What a Two-Helix Surface on an Anti-Sigma Factor Antagonist Asks of a Small Binder

The target is an anti-sigma factor antagonist from an unclassified Candidatus Omnitrophota bacterium, possibly one domain of a longer protein. Proteins of this family help control bacterial transcription by binding anti-sigma factors.

Target sequence: MEAKLFEQDGVTILQVTGEINISTSPDLRKVFEKNAGKKLVVDLAKVNYIDSSGLATLVEMLKKMKSQGGSLGLAGMSEKVKSLFEITKLDKLFLVYNTQAEAVSRAK

The site is formed mostly by target helices. It offers nonpolar side chains (L55, A56, V59, L62, I87, L90, L93), small polar ones (S52, S53, T88), and a good deal of charge: K63, K66 and K89 are basic, as is R29, while E60 is acidic. The binder is a 75-residue miniprotein whose first two helices, with the loops that follow them, make the contacts.

Starting binder sequence: SSSEEDEEILLKLIERAVEMPIANAKIILHVVIEAFREDREEVKKKAIKIIEKKAKEGKVSESKAKELIEIIKNA

The two are predicted to dock like this:
Amino acid sequence: MEAKLFEQDGVTILQVTGEINISTSPDLRKVFEKNAGKKLVVDLAKVNYIDSSGLATLVEMLKKMKSQGGSLGLAGMSEKVKSLFEITKLDKLFLVYNTQAEAVSRAK
Amino acid sequence: SSSEEDEEILLKLIERAVEMPIANAKIILHVVIEAFREDREEVKKKAIKIIEKKAKEGKVSESKAKELIEIIKNA
């Protein structure tokens, strides 16, 4: 798993590549902790797999971001990842965007 | 900490679990236990209480509620 972090128009973008699972979640948590309280968007366009531990990590970080006055959005889900969120109805917990550009425009 | 926001998220997750087939609900219940792992035993008790309330309100069958509660207890 690779994660790239940058800022655009007051929004912090976390671009993740690879899998979000139990083995990669610790690194992801570290990035979230450093950015708690910010307007954060996770760009999932290069994520090919998420399991239940990965989902739990995203929900845990949503809790933490909200508690510190921040926000957590999700952008660019593949059809496979989108289907998992829809089956579990977890898409309704998050701010969901089709693209990173849409997320930046609307999160301002 | 914001326990009010945590309780809101927990309630939303359990409401989703009672409305879906057991196989899908297991995913949500696992997410609950892991996402709230720092307060695992308290979260289990709260989740069970919410499910029992939903059963009393007729929003989930008694048999399904028992299955969901058993999943939580074994997690």

All structures and outcomes here are computed, not measured; they are likely, but nobody has verified them. Each mutant below is built on the working design, the best one so far, and compared with it.

1. Rate L13I/R16H/F36L as a modification to the binder's binding. Prediction: harmful, most likely, and by a large margin. The working design stays as it is. In it, L13 and R16 on helix 1 lie against the target's L93, R16 also hydrogen-bonds to the backbone of K89, and F36 on helix 2 covers K63. With the mutations, the model finds no placement it can trust, so there are no new contacts to read. One possible reason is that histidine is shorter than arginine and may not reach K89, but the three mutations are not separated.

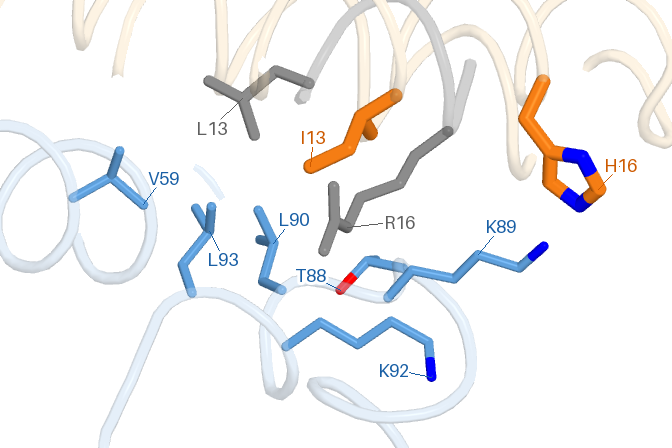
Binder mutations L13I and R16H near target residues K89, L90 and L93, with the old side chains in gray, the new ones in orange and the target's residues in blue. Here and below, any dashes link polar atoms that lie close in one sampled model; only those that persist from model to model count as bonds in the text.

2. Does M20Q/F36L/R37F render the binder less effective at binding the target? Prediction: yes, less effective. The mutant is set aside. M20, in the loop after helix 1, rests on T88 and K89; Q20 touches them only lightly. L36 still covers K63. R37, in the loop after helix 2, forms a salt bridge with the target's E60, and F37 loses it. A new salt bridge from the binder's D6 to K63 does not make up the difference. Probably the lost charge pairing hurts, since phenylalanine has no charge to offer E60.

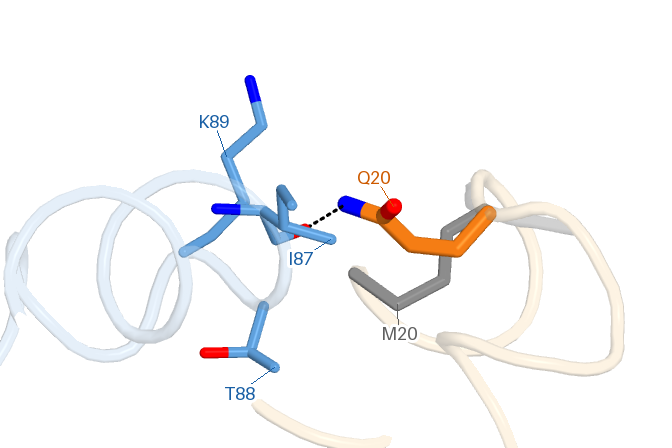
Binder mutation M20Q beside target residues I87, T88 and K89.

3. Indicate whether A35G/F36R raises, lowers, or preserves binding to the target. Prediction: lowers it, by a large margin. Neither mutation is kept. A35, on helix 2, sits against A56, V59 and E60, and its backbone hydrogen-bonds to K63. In the mutant the whole binder shifts: G35 has only a faint contact with K89, and R36 leaves K63 to hydrogen-bond with the backbone of I87. A likely contributor is charge, as arginine and K63 are both positive and should repel each other.

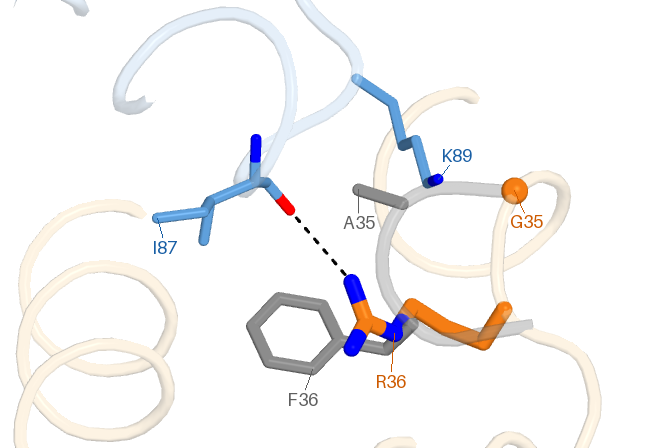
Binder mutations A35G and F36R near target residues I87 and K89, with the old binder laid onto the new pose.

4. Can you tell me, please, whether binding to the target gets worse or better with the S2G/E5S/E34R variant? Prediction: worse, most likely. The working design is unchanged. S2 and E5 are on helix 1. S2 makes only a slight contact with S67, which G2 gives up. E5 rests on K66 and hydrogen-bonds to the backbone of S67, and S5 does neither. On helix 2, E34 hydrogen-bonds to S53 and lies against S53 and A56; R34 keeps the hydrogen bond but not the packing. The loss of close contact around A56 may matter, though the mutations cannot be told apart.

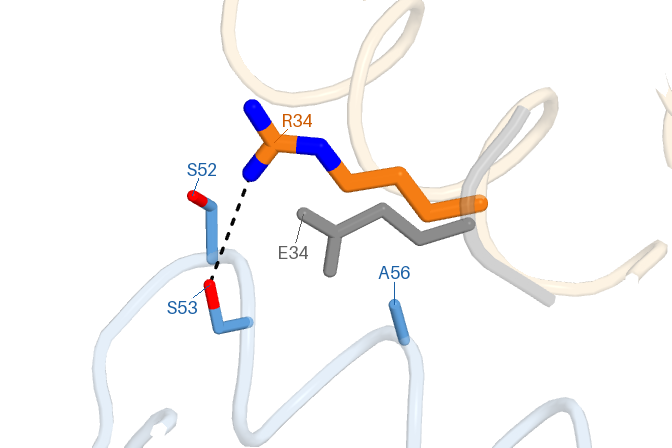
Binder mutation E34R beside target residues S52, S53 and A56.

5. Rate N24F/R37L as a modification to the binder's binding. Prediction: harmful, most likely, and strongly so. The mutant is not adopted. N24, on helix 2, touches I87, and F24 still does. R37 is different: its salt bridge with E60 disappears, and L37 has no lasting contact with the target. E5 also leaves K66. As with F37 earlier, an uncharged side chain cannot answer the charge of E60, which is a plausible part of the cause.

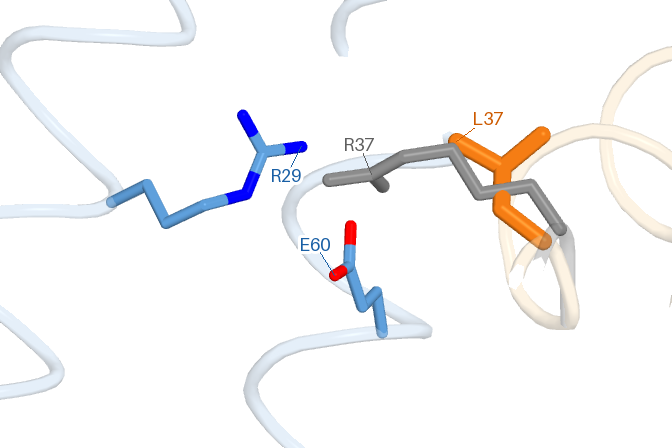
Binder mutation R37L near target residues R29 and E60.

6. Does K12R/A35G/F36M render the binder less effective at binding the target? Prediction: yes, much less effective. All three mutations are dropped. K12, on helix 1, lies along L93, and R12 loses that contact. M36 still covers K63, but G35 only grazes A56, V59, E60 and K63, and the binder shifts. The probable weak point is glycine, which has no side chain to press against A56 and V59.

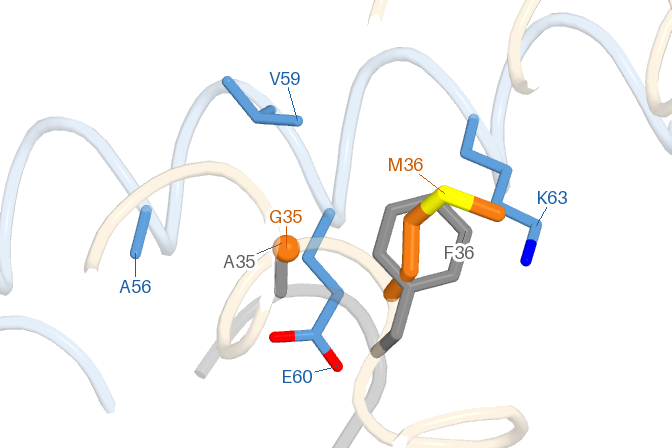
Binder mutations A35G and F36M near target residues A56, V59, E60 and K63.

7. Indicate whether L13M/R16D/R37E raises, lowers, or preserves binding to the target. Prediction: lowers it, by a wide margin. The working design stands. It relies on L13 against L93, R16 at K89 and R37 paired with E60. The mutant has no placement the model trusts, so its contacts are unknown. One likely problem is that E37 would set an acid near the acidic E60, replacing attraction with repulsion.

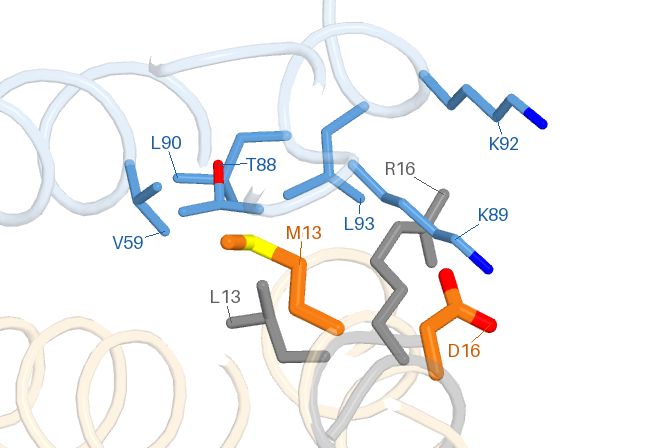
Binder mutations L13M and R16D near target residues K89, L90 and L93, with the variant laid onto the earlier design's pose.

8. Can you tell me, please, whether binding to the target gets worse or better with the L13V/I27N variant? Prediction: far worse, most likely. Nothing is carried forward. L13 meets L93 from helix 1, and I27 meets T88 from helix 2. Again the model cannot place the mutant reliably. Both changes plausibly cost nonpolar contact, valine by being smaller than leucine and asparagine by being polar, but their shares are unknown.

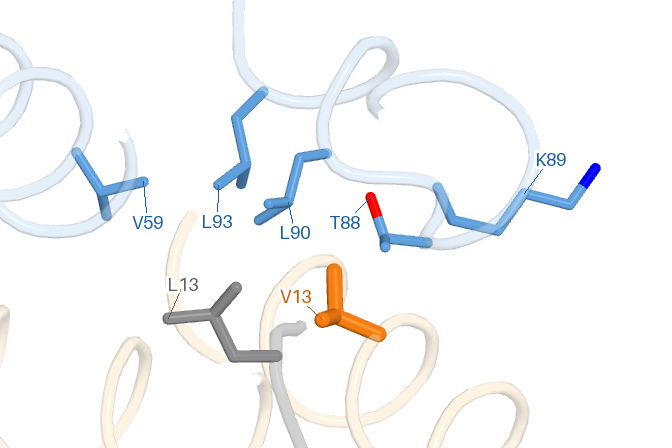
Binder mutation L13V near target residues V59, L90 and L93.

9. Rate M20I/I27L/I28L as a modification to the binder's binding. Prediction: beneficial, most likely. All three mutations are carried forward into the working design. I20 keeps M20's contacts with T88 and K89, and L28, on helix 2, keeps I28's with T88 and L90. L27 holds T88 and adds S52. Elsewhere, I9 on helix 1 now reaches L93 as well as K63, while K12 leaves L93. Each mutation swaps one nonpolar side chain for another, so the gain may come from a better fit, though which one supplies it is not shown.

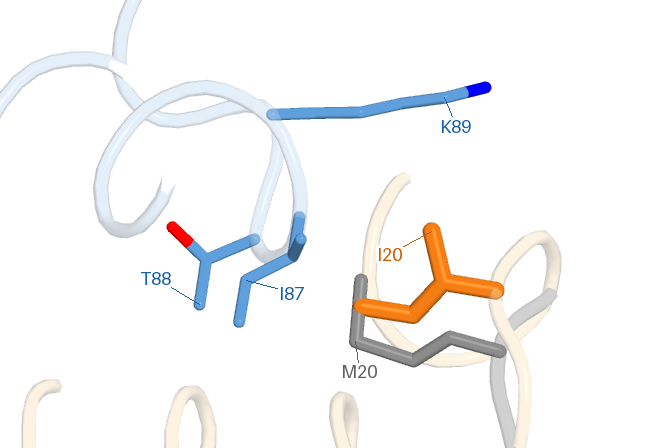
Binder mutation M20I beside target residues I87, T88 and K89.

10. Does E5R/I9R/N24H render the binder less effective at binding the target? Prediction: yes, less effective. The working design keeps E5, I9 and N24. R5 loses touch with K66. R9 still lies against L93 but no longer against K63, and its charge now sits close to that of K66. H24 holds on to I87. The simplest inference is that more positive charge is unwelcome beside the target's lysines.

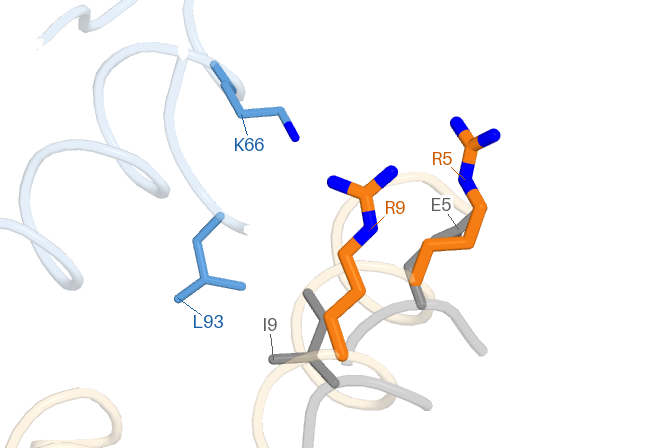
Binder mutations E5R and I9R near target residues K66 and L93, with the old binder laid onto the new pose.

11. Indicate whether E34F/A35G raises, lowers, or preserves binding to the target. Prediction: lowers it, by a large margin. Both mutations are rejected. E34's hydrogen bond to S53 is gone, and F34 has just a light contact with A56. G35 is only loosely in touch with A56, E60 and K63. Phenylalanine's side chain cannot form E34's hydrogen bond, and glycine lacks A35's methyl group; either loss could contribute.

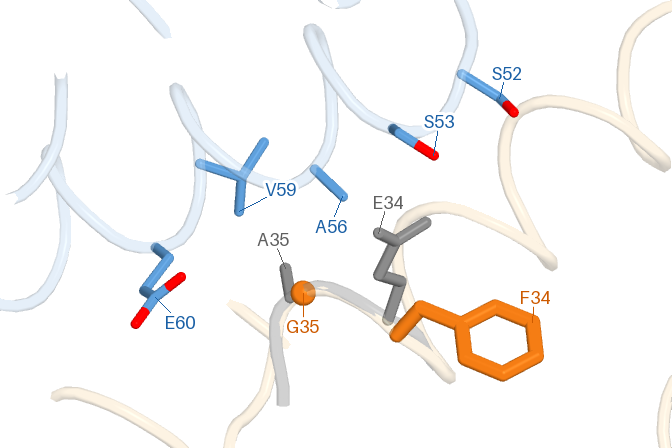
Binder mutations E34F and A35G near target residues S52, S53, A56 and E60.

12. Can you tell me, please, whether binding to the target gets worse or better with the I9D/A35V variant? Prediction: much worse, most likely. The mutant goes no further. I9 touches K63 and L93, and D9 touches neither. V35 still rests on A56, V59 and E60, but its backbone no longer hydrogen-bonds to K63. A small, charged aspartate is a poor substitute for isoleucine against L93, which probably explains part of the drop.

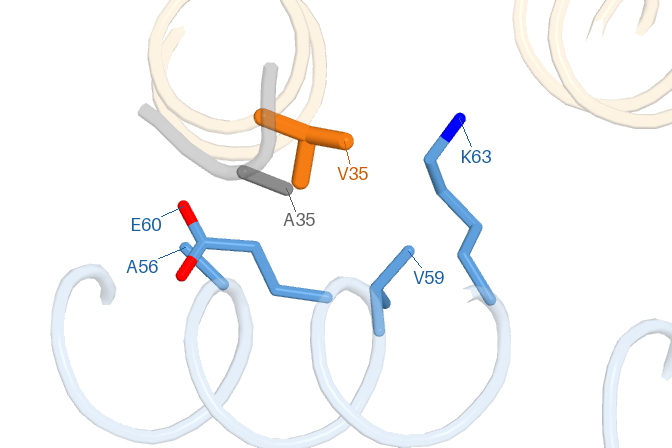
Binder mutation A35V near target residues A56, V59, E60 and K63.

13. Rate D6E/F36H as a modification to the binder's binding. Prediction: harmful, most likely. The working design remains. E6, on helix 1, lies more firmly against K63 than D6 did, and H36 adds a hydrogen bond to K63 while still covering it. The one useful contact lost is E5 with K66. These contacts do not explain the result: the surroundings of K63 look richer, yet the prediction is worse.

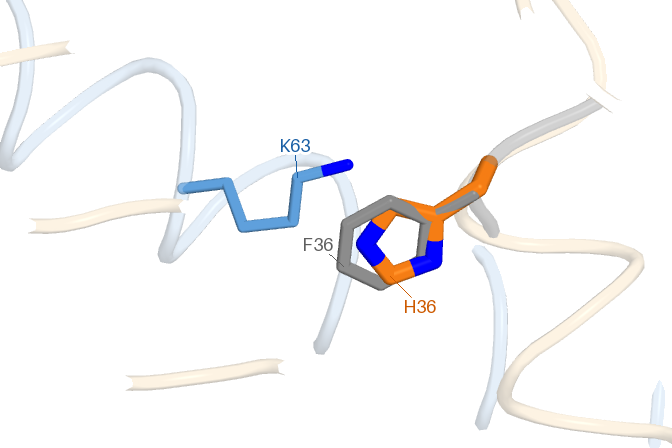
Binder mutation F36H beside target residue K63.

14. Does V31E/E34D/A35V render the binder less effective at binding the target? Prediction: yes, far less effective. None of the three is kept. V31, midway along helix 2, nestles among S52, L55 and A56, next to the contacts of E34 and A35. The mutant has no dependable placement. Putting a charged glutamate against L55 and A56 is a likely cause, though the other two mutations may share in it.

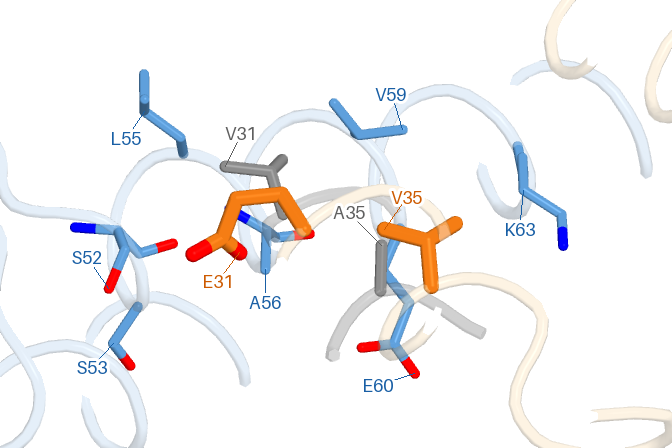
Binder mutations V31E and A35V near target residues S52, L55, A56, V59 and K63.

15. Indicate whether E5A/E19L raises, lowers, or preserves binding to the target. Prediction: preserves it, more or less. With no clear gain, the working design keeps E5 and E19. A5 still rests on K66, as E5 does. E19, at the end of helix 1, has no lasting contact with the target in the working design, and neither does L19. That fits a neutral result, and it suggests that a charge at position 5 is not essential.

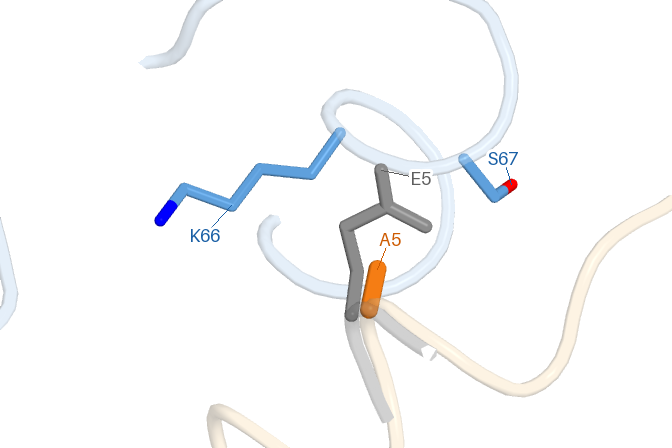
Binder mutation E5A near target residues K66 and S67.

16. Can you tell me, please, whether binding to the target gets worse or better with the E5I/L13Q/L28Y variant? Prediction: far worse, most likely. The mutant is discarded. Before the change, E5 meets K66, L13 meets L93, and L28 lies against T88 and L90. Afterward the model offers no reliable placement. Polar glutamine is a poor match for L93, and bulkier tyrosine may not fit where leucine did, but the contacts cannot settle which matters.

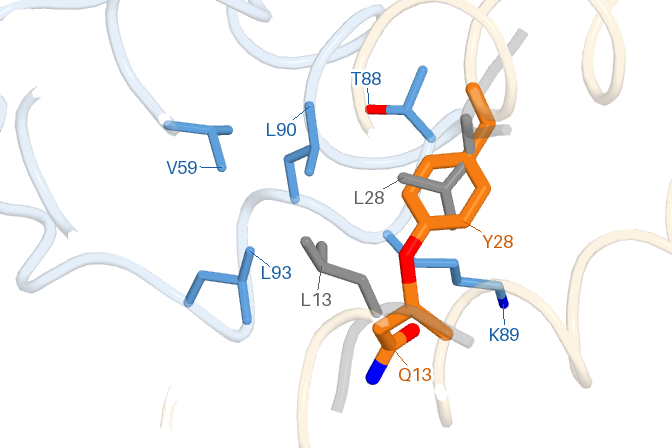
Binder mutations L13Q and L28Y near target residues T88, L90 and L93.

17. Rate E5K/E34S as a modification to the binder's binding. Prediction: harmful, most likely. The working design is unaltered. K5 still lies against K66, now with a matching positive charge. S34 loses the hydrogen bond to S53 and keeps only a slight contact with A56. Serine is polar but shorter than glutamate, so it may simply fall short of S53.

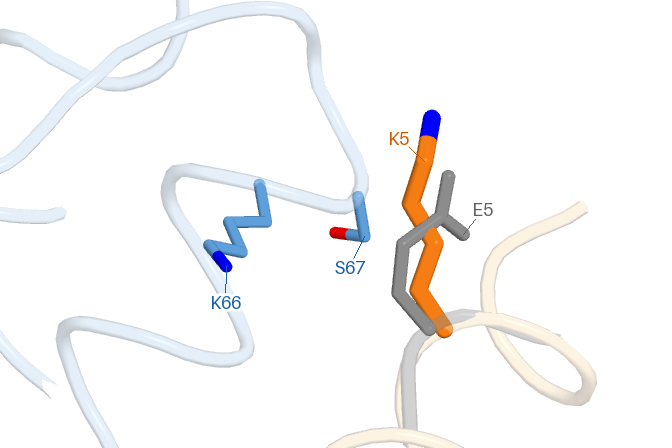
Binder mutation E5K near target residues K66 and S67.

18. Does E5V/R16K render the binder less effective at binding the target? Prediction: no, more effective. Both mutations join the working design. V5 rests on K66 as E5 did. K16 stays against K89 but gives up R16's hydrogen bond to that residue's backbone, so the contacts alone do not account for the gain. Perhaps nonpolar valine suits the carbon chain of K66, but the two mutations are not tested apart.

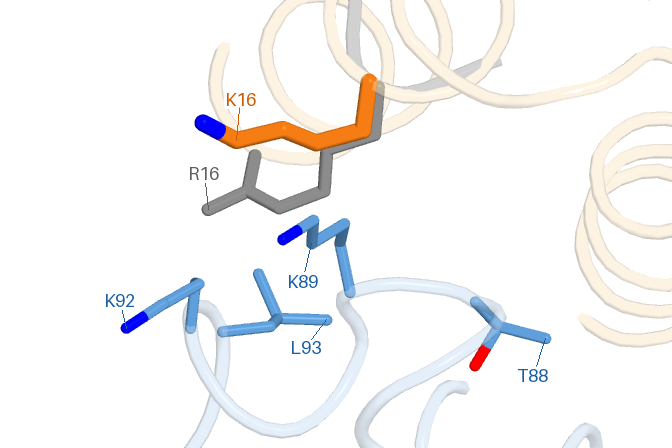
Binder mutation R16K near target residues T88, K89 and L93.

19. Indicate whether I9Q/L28Q/A35I raises, lowers, or preserves binding to the target. Prediction: lowers it, by a large margin. The working design is retained. In it, I9 touches L62, K63 and L93; Q9 keeps only L93. Q28 hydrogen-bonds to the backbone of T88 but leaves L90. I35 still lies against A56, V59 and E60, without the backbone hydrogen bond to K63. The binder shifts, and I20 loses T88 and K89. Two polar glutamines in place of nonpolar side chains probably weaken the contact.

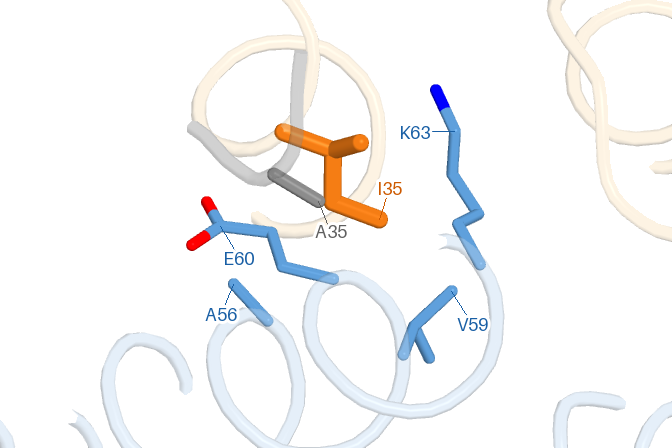
Binder mutation A35I near target residues A56, V59, E60 and K63.

The best design overall is therefore the mutant from paragraph 18, which carries E5V, R16K, M20I, I27L and I28L. It is predicted to be far better than the starting binder.

Final binder sequence: SSSEVDEEILLKLIEKAVEIPIANAKLLLHVVIEAFREDREEVKKKAIKIIEKKAKEGKVSESKAKELIEIIKNA

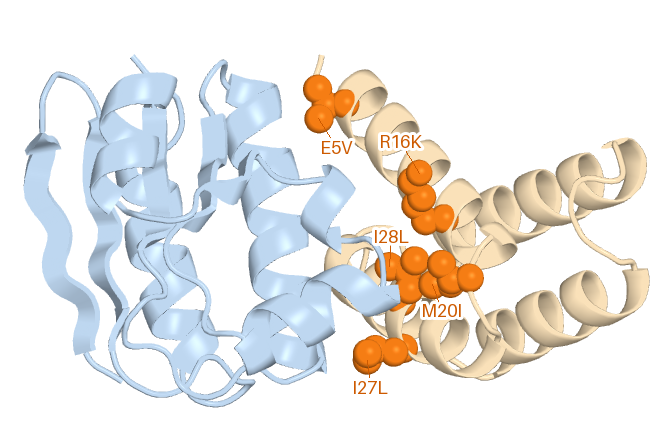
The whole final complex, with the target in pale blue, the binder in pale orange and the side chains that differ from the start as orange spheres.

What, then, does this target want from a binder? The predictions favor a nonpolar core. On helix 1, that means isoleucine at 9 and leucine at 13, facing L93; every replacement tried at either position sits in a losing mutant. Beyond it, isoleucine at 20 and leucine at 27 and 28 serve T88, K89 and L90, while valine at 31 fills the space by S52, L55 and A56. Polar or charged side chains in these places are best avoided.

Position 35 seems to want alanine: small enough to keep its backbone hydrogen bond to K63, yet large enough to touch A56 and V59. Glycine, valine and isoleucine all appear only in strongly losing mutants. Phenylalanine at 36 is likewise the safest choice over K63.

Around this core, a few polar contacts look worth keeping: glutamate at 34 for S53, and arginine at 37 for E60. Position 16 favors a long basic side chain near K89, with lysine in the best design. Position 5 is more tolerant: valine is in the best design and alanine in a neutral mutant, while arginine and lysine, which add positive charge near K66, appear only in losing ones. Most of these mutations were tested in company, so each lesson about a single position is a well-supported guess, not an isolated result.